# Designing a minibinder against a NifU family protein

A lone histidine sits among the leucines, alanines and threonines of a largely helical site on a NifU family protein from a Gemmatimonadaceae bacterium. The design directed at this site is a 93-residue minibinder. All structures and binding effects described here are model predictions, and experiments might show otherwise.

Target sequence, possibly one domain of the protein: MKAFSRRAVRSEAAVAETIGEILVQLGPALRIGHCSLDVAEFVAATGLVTVRIQGECPDCDVSPATFLTAIEAHLKLRVPEVREVRLVS

Starting binder: NRSARRAEIRFQIRTLRLTLKVLFEEVEDDEEADRILEILIDFVERMEGNDEIREALRREIERRVEEMRERDIERYNRARRAAERIFRLLGLQ

Here is the predicted structure of the unmutated complex.
Amino acid sequence: MKAFSRRAVRSEAAVAETIGEILVQLGPALRIGHCSLDVAEFVAATGLVTVRIQGECPDCDVSPATFLTAIEAHLKLRVPEVREVRLVS
Amino acid sequence: NRSARRAEIRFQIRTLRLTLKVLFEEVEDDEEADRILEILIDFVERMEGNDEIREALRREIERRVEEMRERDIERYNRARRAAERIFRLLGLQ
């Protein structure tokens, strides 16, 4: 019975920590080599994650929009609390 | 330029493969599958008019569904249903 699936509600801090762990793993999964990603902010009330990128984009040839879209897809995939992602550098 | 376009396409395909892996290999209930399908659809729609990406997606889905047939019938049936929804929603027939 699919209607009765349940997940525990997680605190803002726990979600932020999970997002940080996922971002560490994302580099190898997407083969990005010259930048690092971390959580600048997560706002539970809106589901907004601000991700800080340091260094160069994965390659100079990948647009910022494409990079943002991929990060957003992966975070939403793994973290149901995430609704929107923005990048800052 | 051609080099930048190829790099863009490769990156998007890697992103798709990760999403498909989760959908076909890790998801066990329909509600979670529906959420992941929405993420996949949104991702593909943001890849503006790229027939190469859509073709790569079609091939990858067909390959993963066939892999499930060799592993067990329940996963195969779930994978087939998910694939049919993706193809219908994205117009990949």
């Amino acid at each position: 019975m699919k209607a009765f699936s349940r997940r525990a509600v997680r605190s803002e801090a726990a979600v932020a920590e999970t997002i940080g762990e996922i971002l560490v793993q994302l580099g190898p999964a997407l083969r990005i080599g010259h930048c690092s990603l971390d959580v600048a902010e997560f706002v539970a009330a809106t589901g907004l994650v601000t991700v800080r990128i340091q260094g160069e984009c994965p390659d100079c040839d990948v647009s910022p929009a494409t990079f943002l879209t991929a990060i957003e897809a992966h975070l939403k995939l793994r973290v149901p609390e995430v609704r929107e992602v923005r990048l800052v550098s | 330029n051609r080099s930048a376009r190829r790099a863009e396409i490769r990156f998007q395909i890697r992103t798709l493969r990760l999403t498909l892996k989760v959908l076909f290999e890790e998801v066990e209930d329909d509600e979670e599958a529906d959420r992941i399908l929405e993420i996949l659809i949104d991702f593909v729609e943001r890849m503006e008019g790229n027939d190469e990406i859509r073709e790569a997606l079609r091939r990858e889905i067909e390959r993963r569904v066939e892999e499930m047939r060799e592993r067990d019938i329940e996963r195969y049936n779930r994978a087939r249903r998910a694939a049919e929804r993706i193809f219908r929603l994205l117009g990949l027939q």

Binder helix 1 runs from target Asp61, across Thr66 and Ala70, to His74 and Leu77. Helix 2 lies alongside it, over target Thr69, Ala73, Lys76 and Leu77. Each trial applies one or more swaps to the reference, meaning the best binder so far.

## Helix 2 at target Leu77

In trial 1, p.Ile36Lys improves predicted binding over the starting design. Binder position 36, in helix 2, packs against target Leu77 with either side chain, and binder Val22 now reaches target Arg78, although Phe11 loses target Ile32. Lysine's long hydrocarbon stem can cover a leucine while its charge stays in water, which may suit this spot. Lys36 is carried forward.

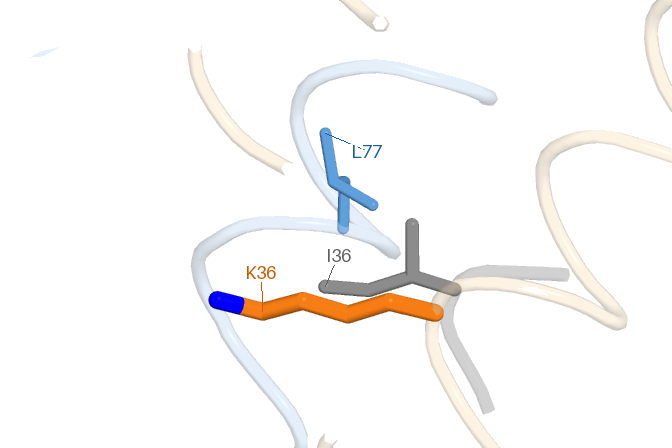
The p.Ile36Lys swap beside target Leu77, with the old side chain gray, the new one orange and target residues blue. The close-ups each come from a single predicted structure, whose polar contacts are dashed; the discussion ignores those that don't recur across predictions.

The trial 2 binder, bearing p.Lys36Ile + p.Asp72Asn, underperforms the reference in the model. The restored isoleucine still meets target Leu77, but the contact between binder Val22 and target Arg78 disappears. Binder position 72 is in a loop and has no lasting target contact. The result agrees with trial 1, although the loop swap may contribute.

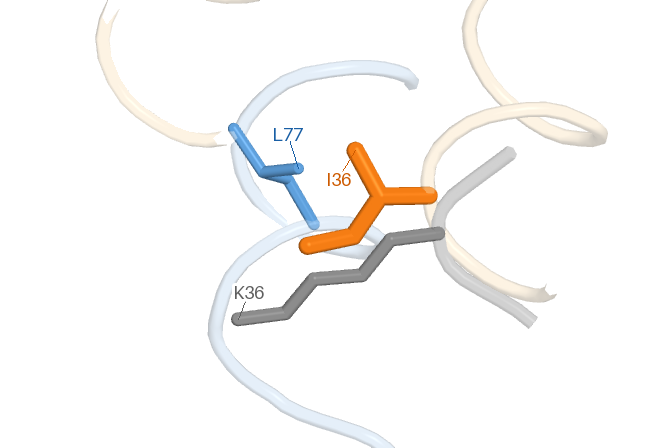
The p.Lys36Ile swap beside target Leu77.

## The hydrophobic center and its borders

If p.Glu8Leu + p.Phe11Trp is applied, as in trial 3, predicted binding falls sharply. Both positions are in helix 1. Leucine keeps Glu8's packing on target Val62 and Thr66 but cannot form its hydrogen bonds to Ser63 and Thr66. Tryptophan retains Phe11's hydrophobic neighbors and bonds to the backbone of target Leu30, while binder Arg14 loses its own bond there. Either swap could be responsible.

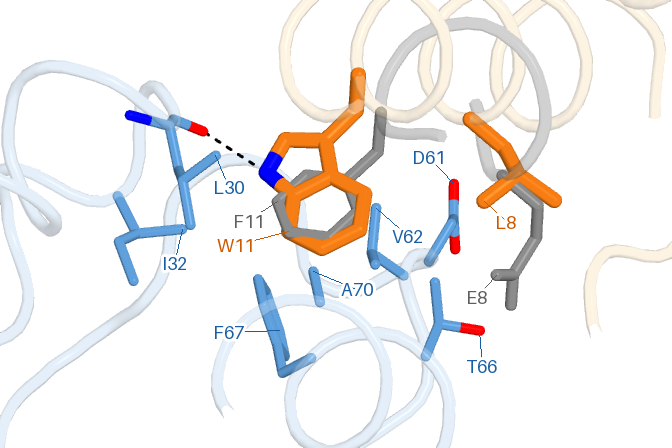
The p.Glu8Leu + p.Phe11Trp swaps, with target Leu30, Val62, Thr66, Phe67 and Ala70.

With p.Ile39Gln, in trial 4, the binder should hold the target far less avidly than the reference does. Ile39, in helix 2, rests on target Ala73, Lys76 and Leu77. Glutamine gains a hydrogen bond to the backbone of target Lys76 but leaves Ala73, and binder Arg35 loses its bonds to the target backbone. A polar amide seems a poor substitute for nonpolar packing here.

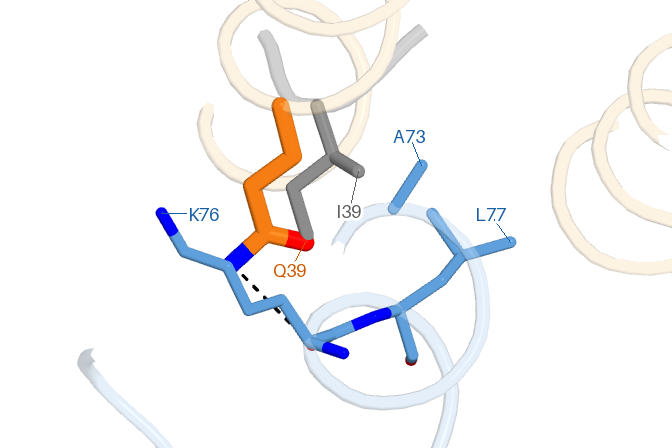
The p.Ile39Gln swap, with target Ala73, Lys76 and Leu77.

For p.Phe43Trp, in trial 5, computed binding is about steady. The larger ring on helix 2 keeps target Ala73 and trades Thr69 for Ala70. Small alanines plausibly leave room for either aromatic residue. The reference is unchanged.

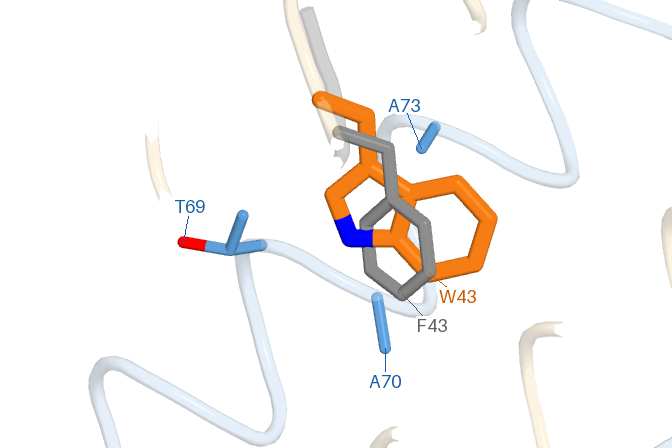
The p.Phe43Trp swap, with target Thr69, Ala70 and Ala73.

There is reason to expect that p.Phe43Trp + p.Ile73Pro, in trial 6, makes binding stronger. Trp43 again covers target Ala70 and Ala73, while binder position 73, in helix 4, has no consistent contact with the target. Because tryptophan alone was neutral, the gain points to the proline or to the combination. Proline may settle the binder's fold, but the contacts offer no explanation. Both swaps enter the reference.

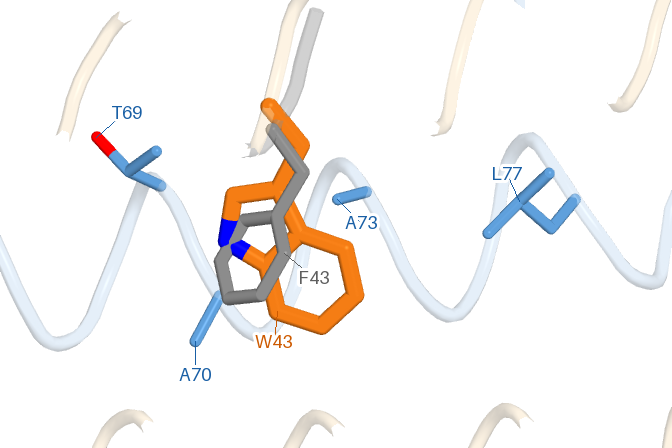
The p.Phe43Trp swap, with target Thr69, Ala70, Ala73 and Leu77.

## Along helix 1

In trial 7, p.Glu8Lys + p.Gln12Asn makes predicted binding deteriorate severely. Lys8 lacks the glutamate's hydrogen bonds and only grazes target Val62 and Thr66. Asn12, shorter than glutamine, scarcely reaches Thr66. Both swaps loosen contact with the same target threonine, and the trial cannot separate their effects.

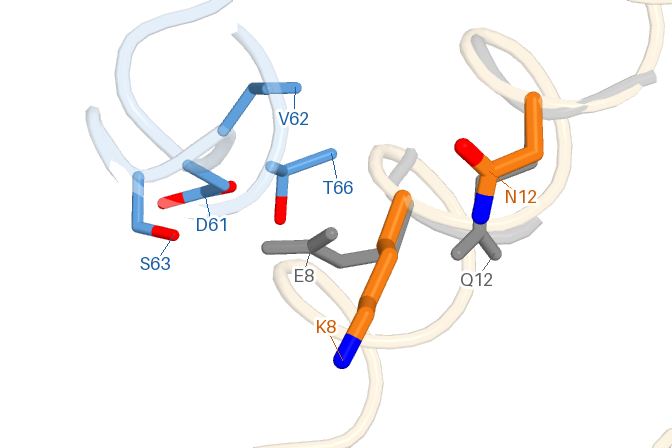
The p.Glu8Lys + p.Gln12Asn swaps, with target Val62, Ser63 and Thr66.

The binder bearing p.Thr15Val + p.Leu18Pro, in trial 8, is predicted to outperform the reference. Valine keeps threonine's contact with target Ala70, loses Leu30 and replaces a hydroxyl with a methyl, which may suit this nonpolar surface. Leu18 lay against target Ala29, Leu30 and His74, whereas proline only brushes Leu26, Ala29 and His74. Binder Arg14 shifts its hydrogen bond from the backbone of target Leu30 to that of Ala29. Proline usually strains a helix, and the contacts do not readily account for the gain. Both swaps are kept.

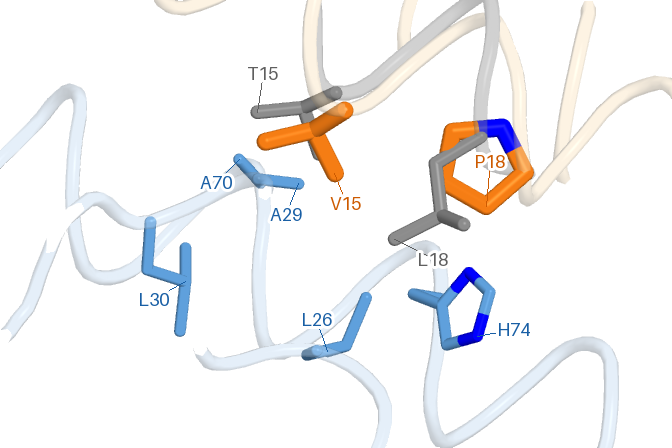
The p.Thr15Val + p.Leu18Pro swaps, with target Leu26, Ala29, Leu30, Ala70 and His74.

## Around target His74 and Ala70

Applying p.Thr19Asp + p.Trp43Ser in trial 9 sends modelled binding steeply down. Asp19, in helix 1, preserves threonine's hydrogen bond to target His74 and adds packing and a salt bridge to Arg78. Ser43, however, hardly reaches the target, giving up the ring's cover of Ala70 and Ala73. That loss may outweigh the new bridge, though the aspartate could carry its own cost.

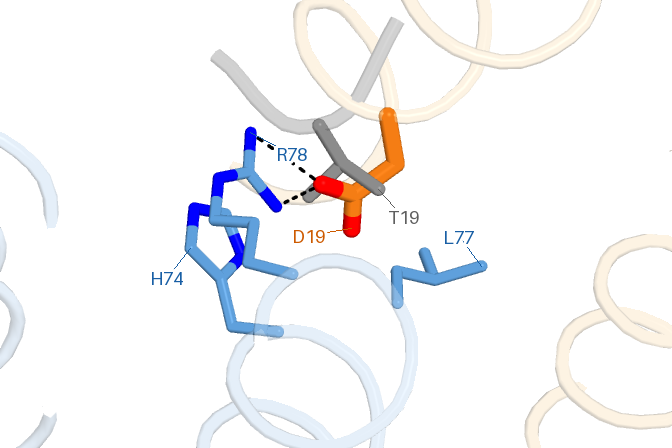
The p.Thr19Asp swap, with target His74, Leu77 and Arg78.

The trial 10 binder, with p.Phe11Tyr + p.Glu32Gln, should bind much less avidly than the reference. Tyr11 bonds to the backbone of target Leu30 and reaches Cys60 but loses Ala70. Binder position 32, in helix 2, stays clear of the target. As in trial 3, a ring with a polar group at position 11 accompanies a large loss. This hints that the pocket prefers phenylalanine, although neither trial isolates the swap.

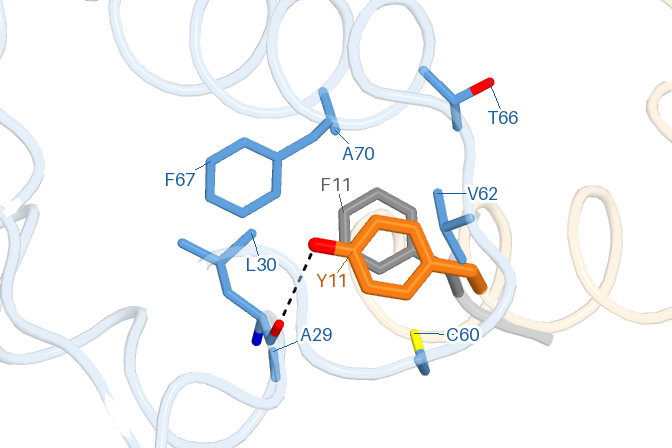
The p.Phe11Tyr swap, with target Leu30, Cys60, Val62, Thr66, Phe67 and Ala70.

For p.Val22Ala + p.Asn50Pro + p.Glu62Leu, in trial 11, predicted binding is higher. Ala22, in helix 1, releases target Leu77 but keeps Arg78. Binder Pro18 now packs on target Leu26 and His74, and Thr19 on His74, so the smaller residue may let the helix settle closer. Binder positions 50, in a loop, and 62, in helix 3, make no sustained target contact but could act through the fold. All three swaps carry forward, with no individual credit.

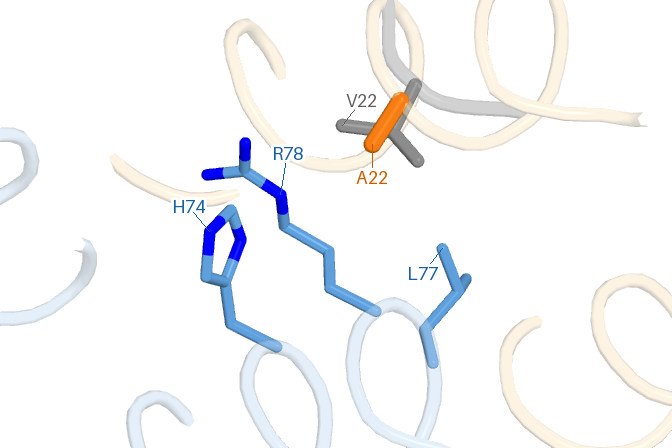
The p.Val22Ala swap, with target His74, Leu77 and Arg78.

In trial 12, p.Trp43Glu is expected to make binding much weaker. Glutamate keeps target Ala73 and forms a salt bridge with Lys76, but it loses Ala70 and brings its negative charge near Glu72. Lost aromatic cover and charge repulsion are both plausible causes, and the former also fits the serine variant in trial 9.

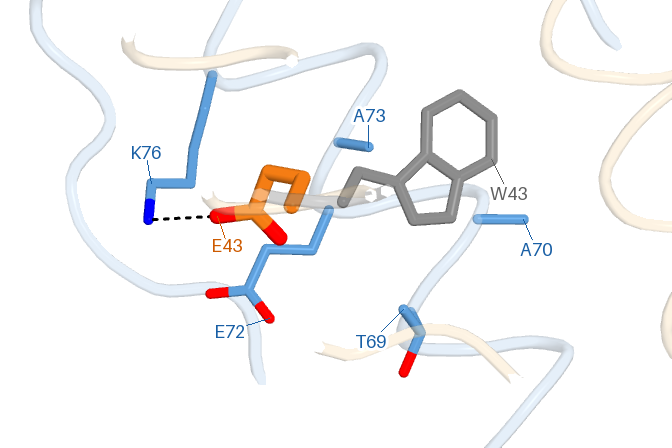
The p.Trp43Glu swap, with target Ala70, Glu72, Ala73 and Lys76.

With p.Val15Arg + p.Arg46Lys, in trial 13, predicted binding deteriorates greatly. The model cannot place this binder with confidence, so its new contacts are unknown. In the reference, Val15 sits against target Ala70, while Arg46 in helix 2 only skims Thr69. A long, charged arginine in valine's confined space is the likelier problem, but this is an inference.

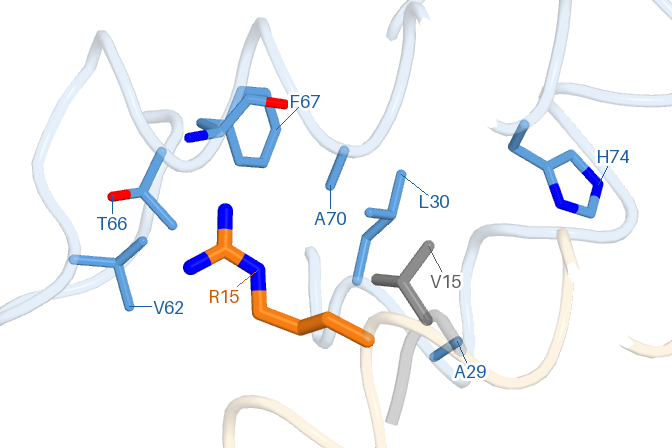
The p.Val15Arg swap laid onto the earlier design's pose, with target Leu30, Phe67, Ala70 and His74.

## The two ends of the interface

The binder bearing p.Ala22Glu + p.Lys36Asn, in trial 14, falls far short of the reference in the model. Glu22 replaces alanine's packing on target Arg78 with a salt bridge. Asn36 still touches target Leu77 but lacks the hydrogen bond that Lys36 makes to its backbone in the current reference. Binder Pro18 and Leu23 also lose packing. The added charge pair does not offset whatever these swaps cost together.

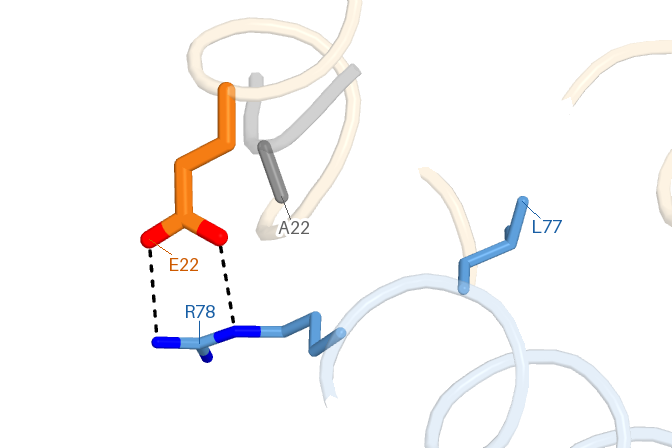
The p.Ala22Glu swap, with target Leu77 and Arg78.

If p.Glu8Thr + p.Ile39Leu + p.Trp43Lys is applied, in trial 15, computed binding drops heavily. Thr8 loses the glutamate's hydrogen bonds and has only a glancing contact with target Thr66. Leu39 keeps none of isoleucine's contacts, and Lys43 retains target Ala73 but not Ala70. Both helices lose grip, so no single swap can be blamed.

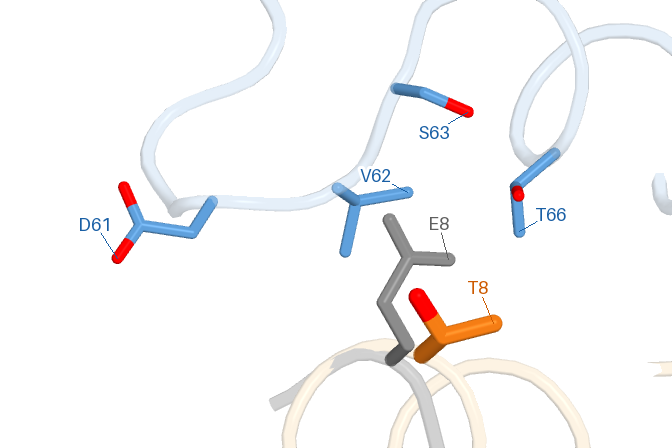
The p.Glu8Thr swap, with target Val62, Ser63 and Thr66.

With p.Leu23Phe + p.Glu31Lys, in trial 16, the binder should bind about as avidly as the reference. Phe23, in helix 1, packs on target Leu77 as leucine did, and binder position 31, in helix 2, makes no stable contact. Despite some lost contacts nearby, this edge appears to tolerate a larger hydrophobic residue. Neither swap is kept.

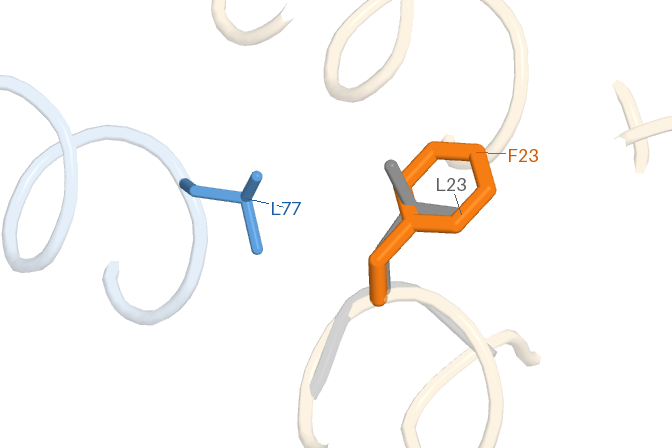
The p.Leu23Phe swap beside target Leu77.

For p.Thr19Arg + p.Glu26Ile, in trial 17, predicted binding is far lower, and no reliable pose emerges. In the reference, Thr19 hydrogen-bonds to target His74 and packs on Leu77, while binder Glu26, in a loop, pairs with target Arg78. Isoleucine cannot make that salt bridge, and arginine may crowd the histidine. Either change could unseat the binder.

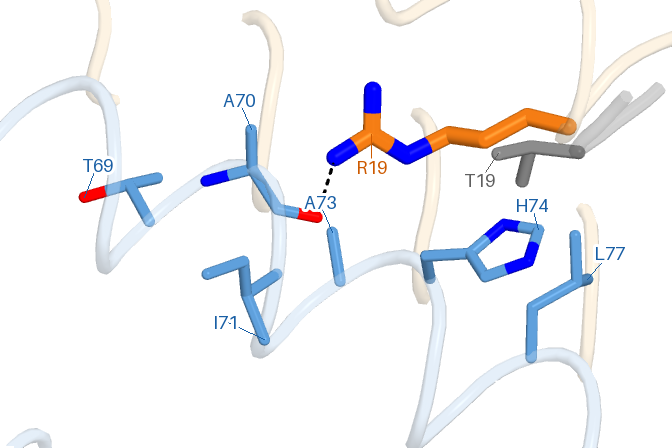
The p.Thr19Arg swap, with target Ala70, Ala73, His74 and Leu77.

## The flanks near target Arg31 and Asp61

There is reason to expect that p.Arg14Phe + p.Ala22Leu + p.Leu40Ile, in trial 18, weakens binding substantially. Phe14, in helix 1, packs on target Leu30 and Arg31 and removes the like-charge pairing with Arg31, but forfeits the hydrogen bond to Ala29's backbone. Leu22 and Ile40, the latter in helix 2, both gain contact with target Leu77. Meanwhile, binder Phe11 loses target Phe67, and Thr19 loses its bond to His74. The added bulk may displace helix 1, though each swap's share is unknown.

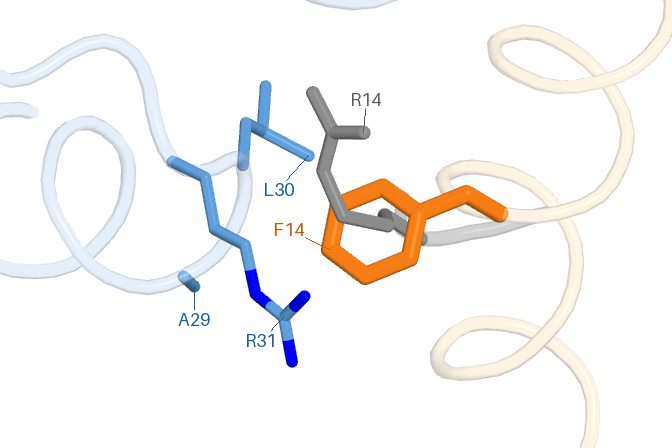
The p.Arg14Phe swap, with target Ala29, Leu30 and Arg31.

In trial 19, p.Ala4Lys + p.Glu8Lys leaves predicted binding roughly level with the reference. Lys4, early in helix 1, is as marginal a contact for target Asp61 as alanine was. Lys8 packs on target Thr66 but loses Val62 and the glutamate's hydrogen bonds. Those bonds therefore appear dispensable in this setting, and their loss need not explain trials 3, 7 and 15. Longer-range attraction to target Asp61 might compensate, although no salt bridge appears. The reference stands.

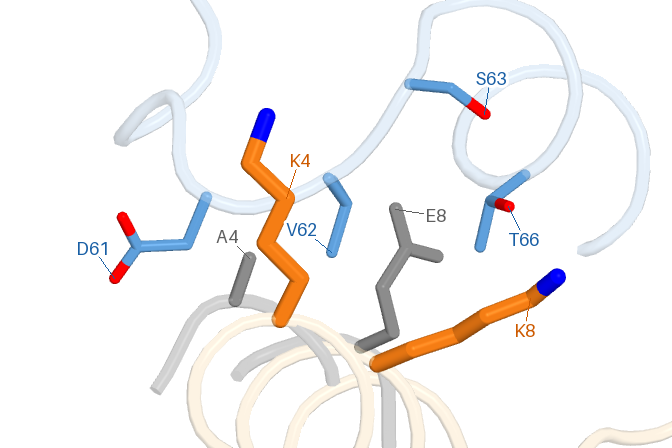
The p.Ala4Lys + p.Glu8Lys swaps, with target Asp61, Val62, Ser63 and Thr66.

## The assembled interface

The best design is the trial 11 binder, carrying p.Thr15Val + p.Leu18Pro + p.Val22Ala + p.Ile36Lys + p.Phe43Trp + p.Asn50Pro + p.Glu62Leu + p.Ile73Pro. Its predicted binding is far better than that of the starting design, and its interface is modelled with confidence.

Final binder: NRSARRAEIRFQIRVLRPTLKALFEEVEDDEEADRKLEILIDWVERMEGPDEIREALRREILRRVEEMRERDPERYNRARRAAERIFRLLGLQ

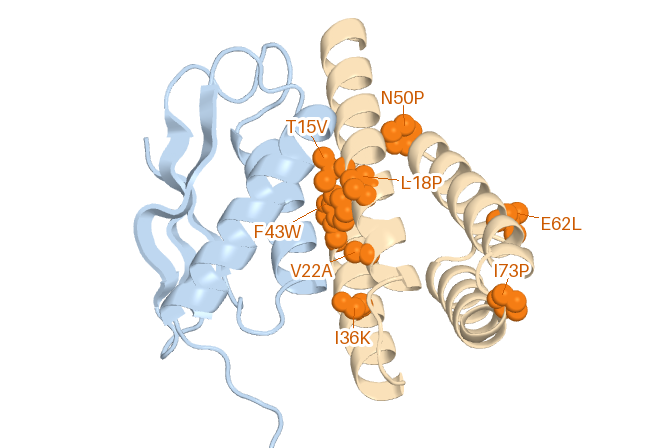
The whole final complex, with the target pale blue, the binder pale orange and side chains that differ from the start shown as orange spheres.

## What the target wants

The predictions favor a nonpolar center. Binder Phe11 sits among target Leu30, Val62, Thr66, Phe67 and Ala70, with a compact valine at position 15 beside it. Helix 2 supplies isoleucine at 39 and an aromatic ring at 43, either phenylalanine or tryptophan, over the surface around target Ala73. The clearest changes to avoid, each tested alone, are glutamine at 39 and glutamate at 43.

Near target His74 and Leu77, the favored design has small residues in Pro18, Thr19 and Ala22, a hydrophobic residue at 23, and lysine at 36. Its rim is polar: binder Arg14, Arg35 and Lys36 bond to the target backbone, and Glu26 pairs with target Arg78. Binder Glu8 bonds to target Ser63 and Thr66, but lysine can replace it in at least one combination.

Grouped swaps also caution against tyrosine or tryptophan at binder position 11, arginine at 15 or 19, and larger residues at 22. Across these predictions, a new hydrogen bond or salt bridge is a poor trade for disturbed central packing.